# Shaping a minibinder against PilH

A tryptophan stands out on the surface of the target protein PilH, in a site that also offers a phenylalanine, a methionine and several basic side chains. A 70-residue minibinder meets this site with two helices.

Target sequence: MARIILIEDSPTDRAVFSQWLEKAGHTVVATDNAEEGLELIRSQAPDLVLMDVVLPGMSGFQATRALARDQATKDIPVLLVSTKGMETDKAWGLRQGASDYIVKPPREDDLIARIKQLVR

Starting binder: DERLRELRRREKRINERINRLDEELRAALDRGDDREAARVSEEKERAFDAMDRLWDEIEAEEERIRRAAA

Predicted structure:
Amino acid sequence: MARIILIEDSPTDRAVFSQWLEKAGHTVVATDNAEEGLELIRSQAPDLVLMDVVLPGMSGFQATRALARDQATKDIPVLLVSTKGMETDKAWGLRQGASDYIVKPPREDDLIARIKQLVR
Amino acid sequence: DERLRELRRREKRINERINRLDEELRAALDRGDDREAARVSEEKERAFDAMDRLWDEIEAEEERIRRAAA
């Protein structure tokens, strides 16, 4: 049971990921941009952030960096989800402070298992 | 505000360079050209390093603007 903030600009992916997370017993607050997402994270202090990398405006890499540099949010695990699947992309996301990185499209069971590992 | 717009234009150019390097890396991997793939990977890492420094500059400029508006 975790409070999760989902940052995802694709309406289809936002609906699918929200459904999977709610089915697994999590509470989800979703937004379609990183700027609003950062404000929600700071105000709500979620147990995990599920972050799309490719976003309008601020990218998920930049948003992850901002969370990792802020004392109030640096301990919140960030799981990046992205169509960018090369090892250099994963390394870059982890370098910015992400706890894990999943390439789209994820399998439902894989996504839920990785979240369970991060939120304990 | 003019300095922040210049920094954002630089950010766009680095993103475009990363996207081109992504395409080059895929192509090199697809044809099994390991030396070219390693070279392009190193260039991509340099572009990431440049982006990290640029994001520091953007954050500093945004802070200066906020302080001047207060």
């Amino acid at each position: 049971m975790a409070r999760i903030i989902l940052i995802e600009d694709s309406p289809t992916d936002r609906a699918v990921f929200s459904q999977w997370l709610e089915k697994a017993g999590h509470t989800v607050v979703a937004t379609d941009n990183a700027e609003e997402g950062l404000e929600l994270i700071r105000s709500q202090a979620p147990d995990l952030v599920l972050m799309d990398v490719v976003l309008p405006g601020m990218s998920g890499f930049q948003a992850t960096r901002a969370l990792a540099r802020d004392q109030a949010t640096k301990d919140i695990p960030v799981l990046l989800v992205s169509t960018k699947g090369m090892e250099t992309d994963k390394a870059w996301g982890l370098r910015q402070g992400a706890s894990d990185y999943i390439v789209k499209p994820p399998r439902e069971d894989d996504l839920i298992a990785r979240i369970k590992q991060l939120v304990r | 505000d003019e300095r922040l717009r210049e920094l954002r234009r630089r950010e766009k150019r680095i993103n475009e360079r990363i996207n081109r390097l992504d395409e080059e890396l895929r192509a090199a991997l697809d044809r099994g050209d390991d030396r070219e793939a390693a070279r392009v990977s190193e260039e991509k890492e340099r572009a990431f390093d440049a982006m990290d420094r640029l994001w520091d500059e953007i954050e500093a400029e945004e802070e200066r603007i906020r302080r001047a508006a207060a």

All structures here are computed, and each verdict rests on a prediction about the interface, not on measured affinity. Every step edits the template, the best design so far. Target residues are marked as such, as in PilH Trp92; all others belong to the binder.

## Step 1

The variant has leucine in place of Glu11, lysine in place of Leu25 and phenylalanine in place of Asp49. On helix 1, Glu11 grazes PilH Gln62 and Leu25 rests against PilH Met86; on helix 2, Asp49 forms a salt bridge with PilH Arg95.

These edits are expected to reduce affinity sharply. No reliable binding pose emerges, perhaps because a hydrophobic contact and a charge pair are removed together.

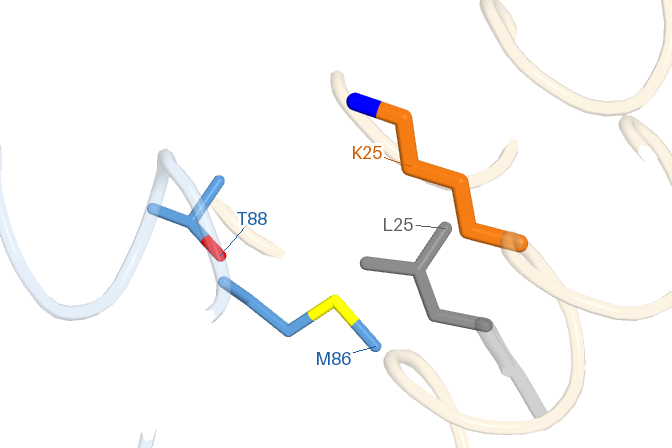
Lysine in place of Leu25 near PilH Met86 and Thr88, with the old side chain gray, the new one orange and target residues blue. In every panel, a dashed line is a polar contact in that particular model; the text follows the consensus of the predictions, so the two can differ.

## Step 2

Valine goes in place of both Asp22 and Phe48. Asp22 pairs with PilH Lys84 but lies near the like charge of PilH Asp89, while Phe48 leans on PilH Thr88 and Trp92.

The pair is predicted to be very damaging, and the binder's placement becomes uncertain. Valine cannot form a salt bridge and tends to suit helices poorly; either could matter.

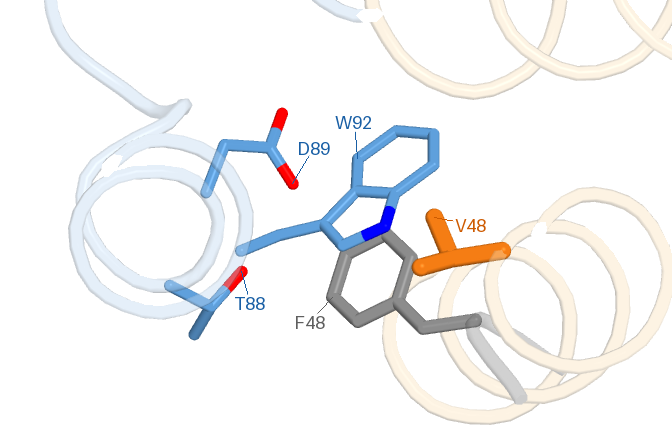
Valine in place of Phe48, with PilH Thr88, Asp89 and Trp92.

## Step 3

This step puts phenylalanine in place of Arg26, tyrosine in place of Phe48 and serine in place of Trp55. Arg26 touches PilH Met86, Phe48 meets PilH Thr88 and Trp92, and Trp55 nestles against PilH Phe61, Gln62, Arg65 and Trp92.

Expected affinity falls steeply, with no dependable pose. A likely cause is that serine cannot fill the space of Trp55's broad ring.

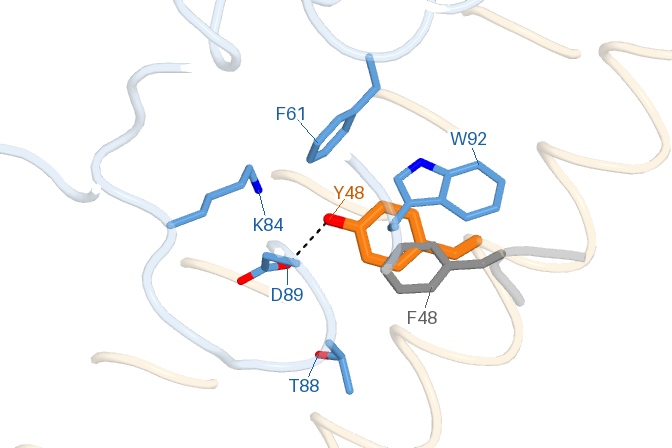
Tyrosine in place of Phe48, with PilH Phe61, Thr88 and Trp92.

## Step 4

The edits are arginine in place of Glu16, valine in place of Glu45 and lysine in place of Glu62. Glu45 brushes PilH Thr88 and Arg95; the others make no lasting contact.

The set is predicted to be tolerated, with about the same result as the template, which stays. None of the new residues steadily engages PilH, and Glu59 loses its salt bridge to PilH Arg65, suggesting that this bridge is dispensable.

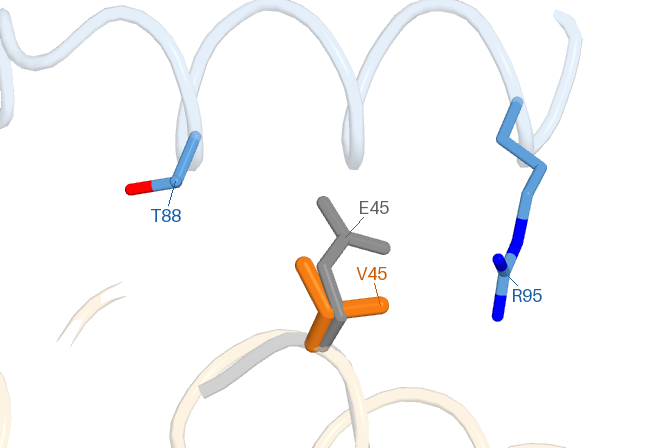
Valine in place of Glu45, with PilH Thr88 and Arg95.

## Step 5

Arginine stands in place of Glu11, which skims PilH Gln62, and alanine in place of Asp49, the partner of PilH Arg95.

Together they are expected to reduce affinity greatly, leaving the pose unresolved. Removing acids and adding a base plausibly suits this arginine-rich site badly.

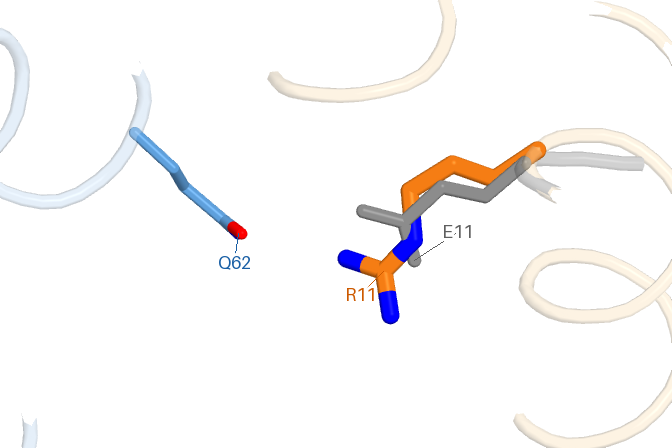
Arginine in place of Glu11, overlaid on the template pose near PilH Gln62.

## Step 6

Here phenylalanine is in place of Asp22, serine in place of Trp55 and tyrosine in place of Asp56. Asp22 pairs with PilH Lys84, Trp55 covers the patch around PilH Phe61, and Asp56 bridges PilH Arg65 and Arg69.

The combination is predicted to be severely damaging. There is no trustworthy pose, probably because aromatic packing and salt bridges disappear at once.

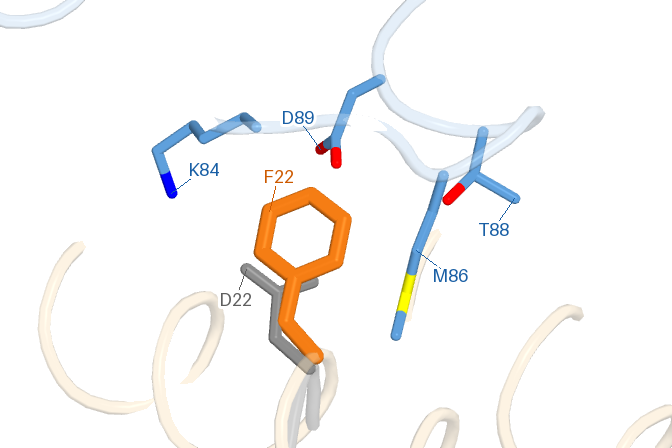
Phenylalanine in place of Asp22, overlaid on the template pose near PilH Lys84, Met86 and Asp89.

## Step 7

Helix 2 takes isoleucine in place of Met51, leucine in place of Trp55 and tryptophan in place of Asp56. Met51 grazes PilH Trp92, Trp55 lies against it, and Asp56 pairs with PilH Arg65 and Arg69.

A large reduction in affinity is expected, and no clear pose forms. A tryptophan one position along apparently cannot make up for the original ring and the lost acid.

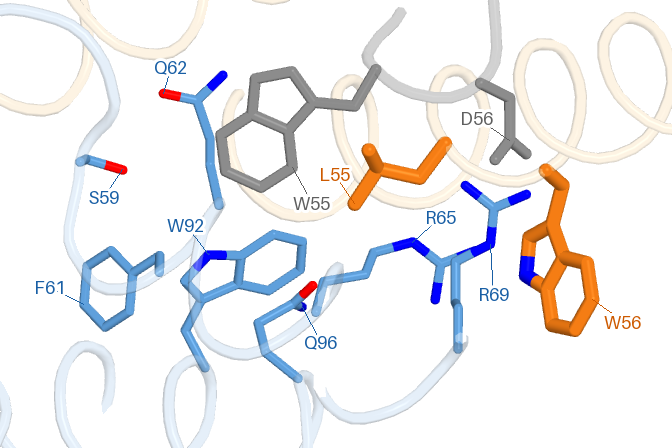
Leucine in place of Trp55 and tryptophan in place of Asp56, with PilH Phe61, Arg65, Arg69 and Trp92.

## Step 8

Glutamine goes in place of both Leu25 and Glu59, with glutamate in place of Asp56. Leu25 contacts PilH Met86, both acids pair with PilH Arg65, and Asp56 also reaches PilH Arg69.

This is predicted to be damaging, though less so than the earlier losses. The pose is uncertain, but keeping a negative charge at position 56 may soften the effect.

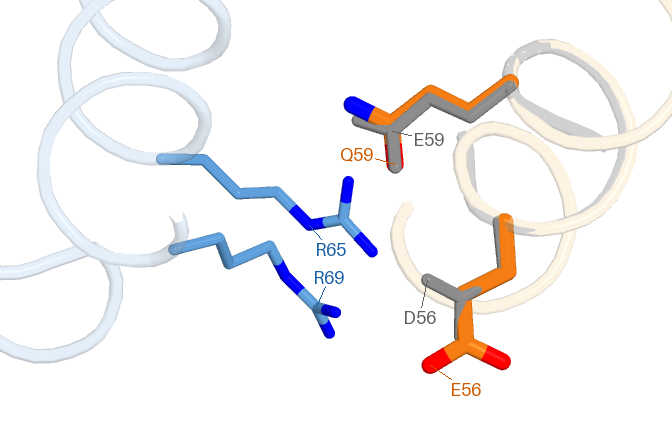
Glutamate in place of Asp56 and glutamine in place of Glu59, overlaid on the template pose near PilH Arg65 and Arg69.

## Step 9

The variant carries alanine in place of Lys44, aspartate in place of Phe48 and glutamate in place of Asp56. Lys44 lies against and hydrogen-bonds to PilH Thr88 while pairing with PilH Asp89. Phe48 touches PilH Thr88 and Trp92, and Asp56 holds PilH Arg65 and Arg69.

These edits are expected to reduce affinity substantially, with no settled pose. Losing a base and adding an acid near PilH Asp89 could create repulsion.

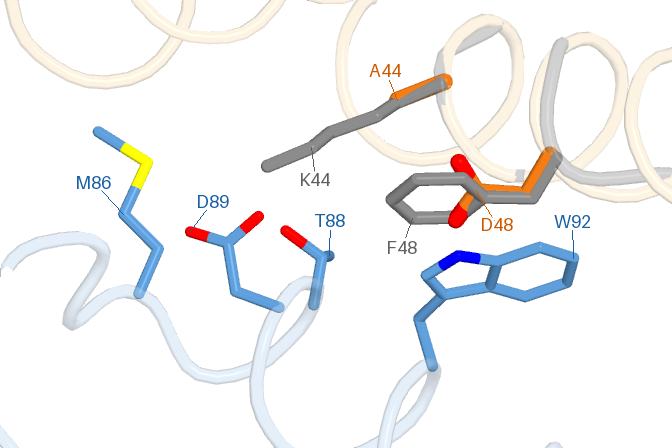
Aspartate in place of Phe48 and alanine in place of Lys44, overlaid on the template pose near PilH Thr88, Asp89 and Trp92.

## Step 10

Tryptophan appears in place of Arg8, phenylalanine in place of Arg26 and threonine in place of Asp52. Arg8 brushes PilH Gln62, Arg26 rests on PilH Met86, and Asp52 pairs with PilH Arg65.

The result is predicted to be highly damaging. Without a reliable pose, the missing Asp52 salt bridge is only a plausible explanation.

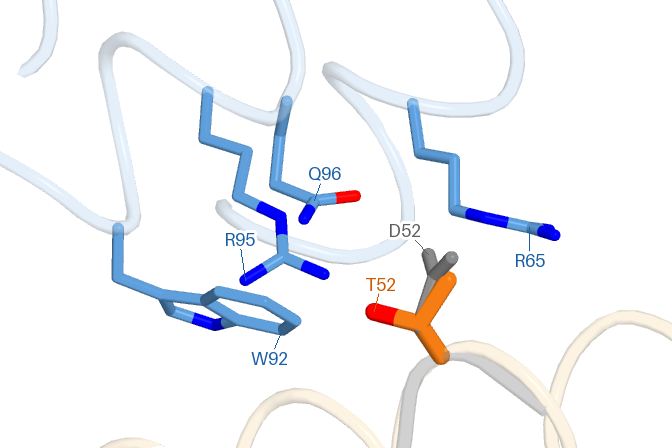
Threonine in place of Asp52, overlaid on the template pose near PilH Arg65, Trp92, Arg95 and Gln96.

## Step 11

This step sets phenylalanine in place of Leu25, which touches PilH Met86, and leucine in place of both Asp56 and Glu59, partners of PilH Arg65.

Expected affinity drops heavily and the pose is undefined. Leucine offers nothing to balance arginine's charge, and step 4 suggests that Asp56 is the costlier acid to lose.

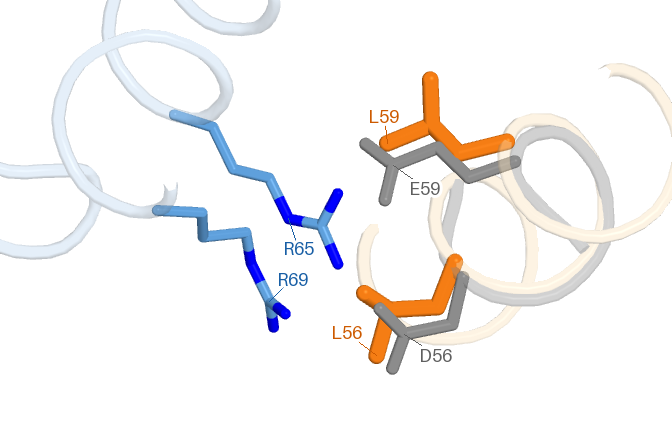
Leucine in place of Asp56 and Glu59, overlaid on the template pose near PilH Arg65 and Arg69.

## Step 12

The edits are glycine in place of Asp34, glutamine in place of Phe48 and lysine in place of Glu62. Only Phe48 has steady target contacts, with PilH Thr88 and Trp92.

The trio is expected to enhance affinity greatly, and all three edits enter the template. Gln48 still lies against PilH Trp92, which gains packing from Ile18 and a hydrogen bond from Asp52. Asp52 also settles against PilH Arg65, while Glu59 loses its bridge there.

A slimmer, polar residue at 48 may let its neighbors close around the target's tryptophan, although no variant tests that edit alone.

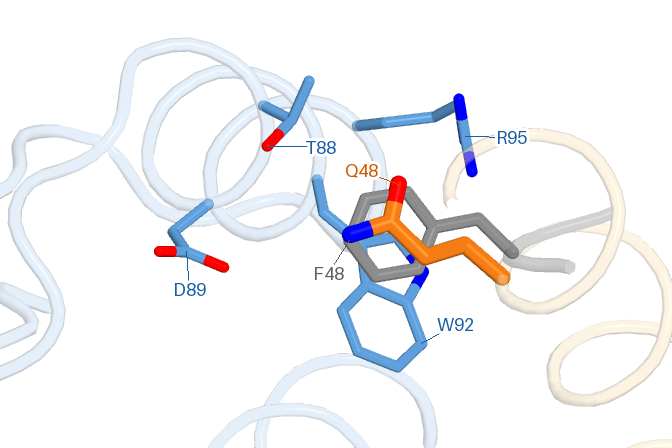
Glutamine in place of Phe48, with PilH Thr88, Asp89, Trp92 and Arg95.

## Step 13

Tyrosine goes in place of Glu11, phenylalanine in place of Ile18 and serine in place of Asp52. Glu11 skims PilH Gln62 and Ile18 meets PilH Trp92. Asp52 now bridges PilH Arg65 and Arg95 and hydrogen-bonds to PilH Trp92 and Gln96.

The set is predicted to be very damaging, yielding no dependable pose. Neutral serine probably cannot sustain Asp52's network, and phenylalanine may crowd PilH Trp92.

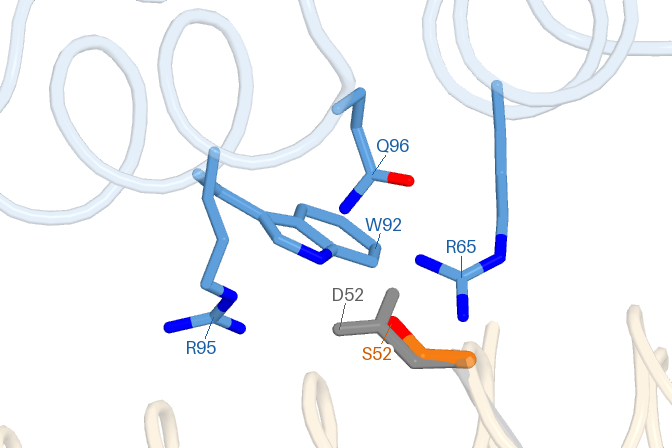
Serine in place of Asp52, overlaid on the template pose near PilH Arg65, Trp92, Arg95 and Gln96.

## Step 14

The variant has aspartate in place of Glu11, tyrosine in place of Gln48 and tryptophan in place of Asp56. The old residues respectively graze PilH Gln62, rest on PilH Trp92 and pair with PilH Arg65 and Arg69.

A steep reduction in affinity is expected. The pose is unclear; renewed bulk at 48 and lost charge at 56 could both contribute.

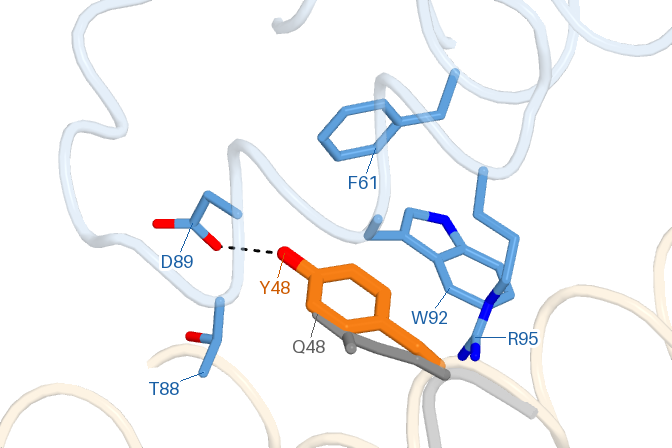
Tyrosine in place of Gln48, with PilH Phe61, Thr88 and Trp92.

## Step 15

Helix 1 takes isoleucine in place of Asp22, the partner of PilH Lys84, and leucine in place of Arg26, which lies against PilH Met86.

This pair is predicted to be strongly damaging, and the binder cannot be placed reliably. Added hydrophobic surface seems a poor exchange for an acid near PilH Lys84.

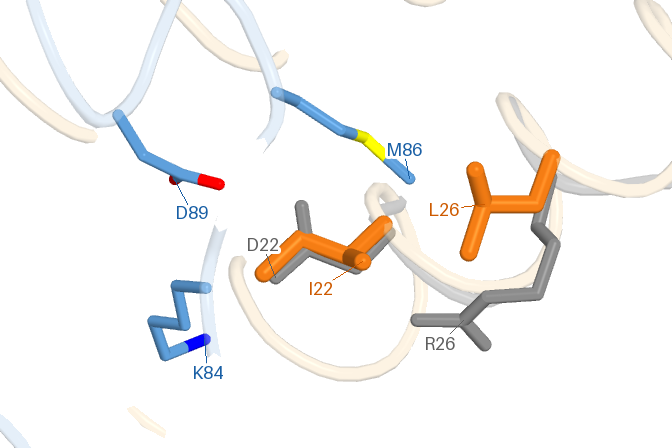
Isoleucine in place of Asp22 and leucine in place of Arg26, overlaid on the template pose near PilH Lys84, Met86 and Asp89.

## Step 16

Tyrosine stands in place of Glu11, which brushes PilH Gln62, and asparagine in place of Asp56, which bridges PilH Arg65 and Arg69.

The edits are expected to reduce affinity sharply, with no clear pose. Asparagine keeps roughly aspartate's shape, hinting that charge matters at 56, though the tyrosine may share the blame.

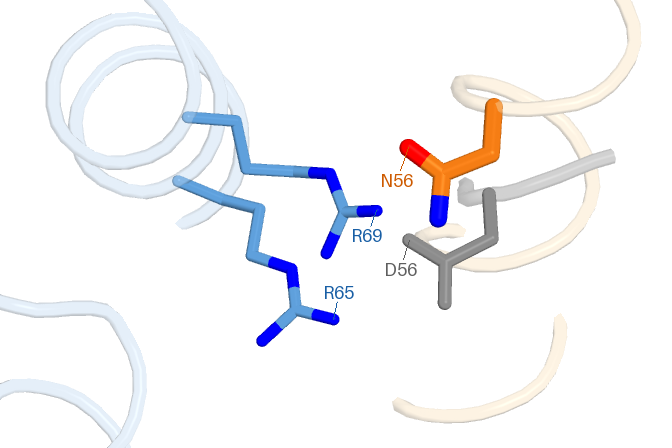
Asparagine in place of Asp56, with PilH Arg65 and Arg69.

## Step 17

This step puts proline in place of Glu11, leucine in place of Asn19 and tyrosine in place of Trp55. Glu11 and Asn19 lightly touch PilH Gln62 and Lys84, respectively; Trp55 spans PilH Phe61, Gln62, Arg65 and Trp92.

The combination is predicted to be severely damaging and leaves the pose unresolved. Proline may disrupt helix 1, and tyrosine may cover too little of the patch.

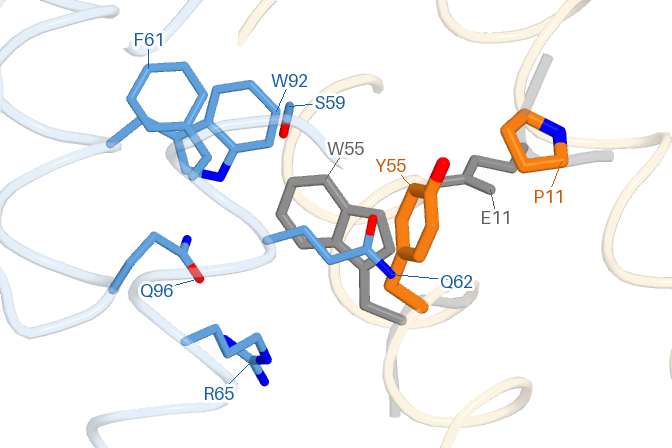
Tyrosine in place of Trp55 and proline in place of Glu11, overlaid on the template pose near PilH Phe61, Gln62, Arg65 and Trp92.

## Step 18

Aspartate goes in place of Asn19, serine in place of Asp22 and glutamine in place of Arg26. Asn19 grazes PilH Lys84, Asp22 pairs with that lysine close to PilH Asp89, and Arg26 rests on PilH Met86.

The set is predicted to be advantageous and joins the template. Asp19 takes over the salt bridge to PilH Lys84, Gln26 keeps the packing against PilH Met86, and Ser22 just reaches that methionine. Moving the acid one helical turn plausibly preserves attraction while easing repulsion from PilH Asp89. Earlier edits at 22 supply no such replacement acid.

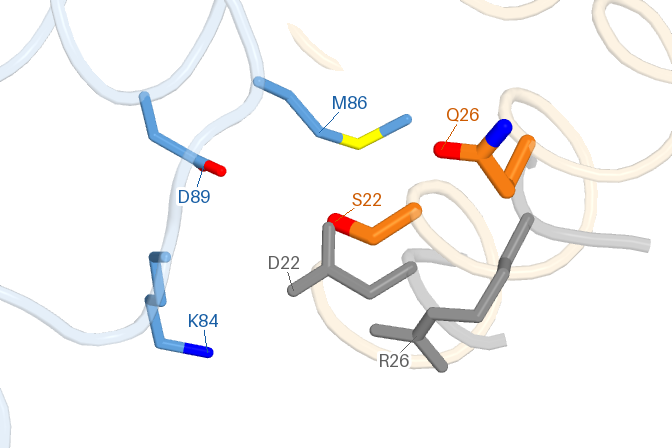
Serine in place of Asp22 and glutamine in place of Arg26, with PilH Lys84, Met86 and Asp89.

## Step 19

Helix 2 receives leucine in place of Glu43 and valine in place of Leu54. Neither old residue steadily touches PilH.

The pair is expected to enhance affinity and is kept. The new residues make no lasting target contact either, so the contacts do not explain the gain.

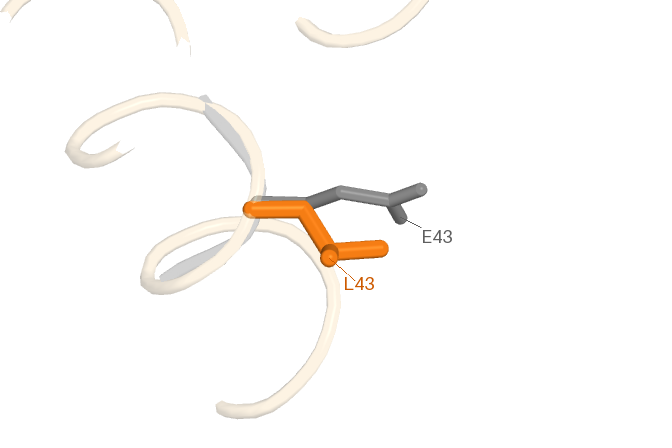
Leucine in place of Glu43, with no PilH residue near enough to draw.

## What PilH wants from a binder

The best design combines the edits of steps 12, 18 and 19. Its interface is confidently modelled, and its predicted binding is far better than the starting binder's.

Final binder: DERLRELRRREKRINERIDRLSEELQAALDRGDGREAARVSELKERAQDAMDRVWDEIEAEKERIRRAAA

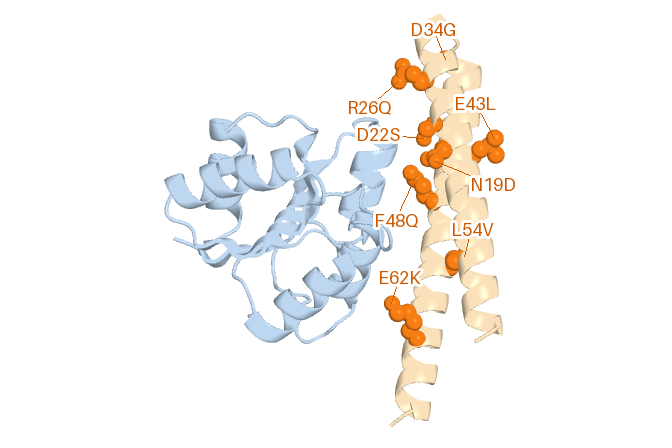
The whole final complex, with PilH pale blue, the binder pale orange and side chains that differ from the start as orange spheres.

The predictions favor enclosing PilH Trp92 with Ile18, Gln48, Met51 and Trp55, whose large ring also covers PilH Phe61, Gln62 and Arg65. At position 48 they lean toward glutamine, which in the final model also hydrogen-bonds to the backbone of PilH Thr88. Hydrophobic Leu25 rests against PilH Met86.

Around this core, they favor complementary charges: Asp52 for PilH Arg65 and Arg95, Asp49 for PilH Arg95, Asp56 for PilH Arg65 and Arg69, Asp19 for PilH Lys84, and Lys44 for PilH Asp89.

They argue against shrinking Trp55, neutralizing the acids at 49, 52 or 56, leaving PilH Lys84 unpaired, or placing an acid beside PilH Asp89. Because every step combines edits, each of these single-position preferences remains an inference.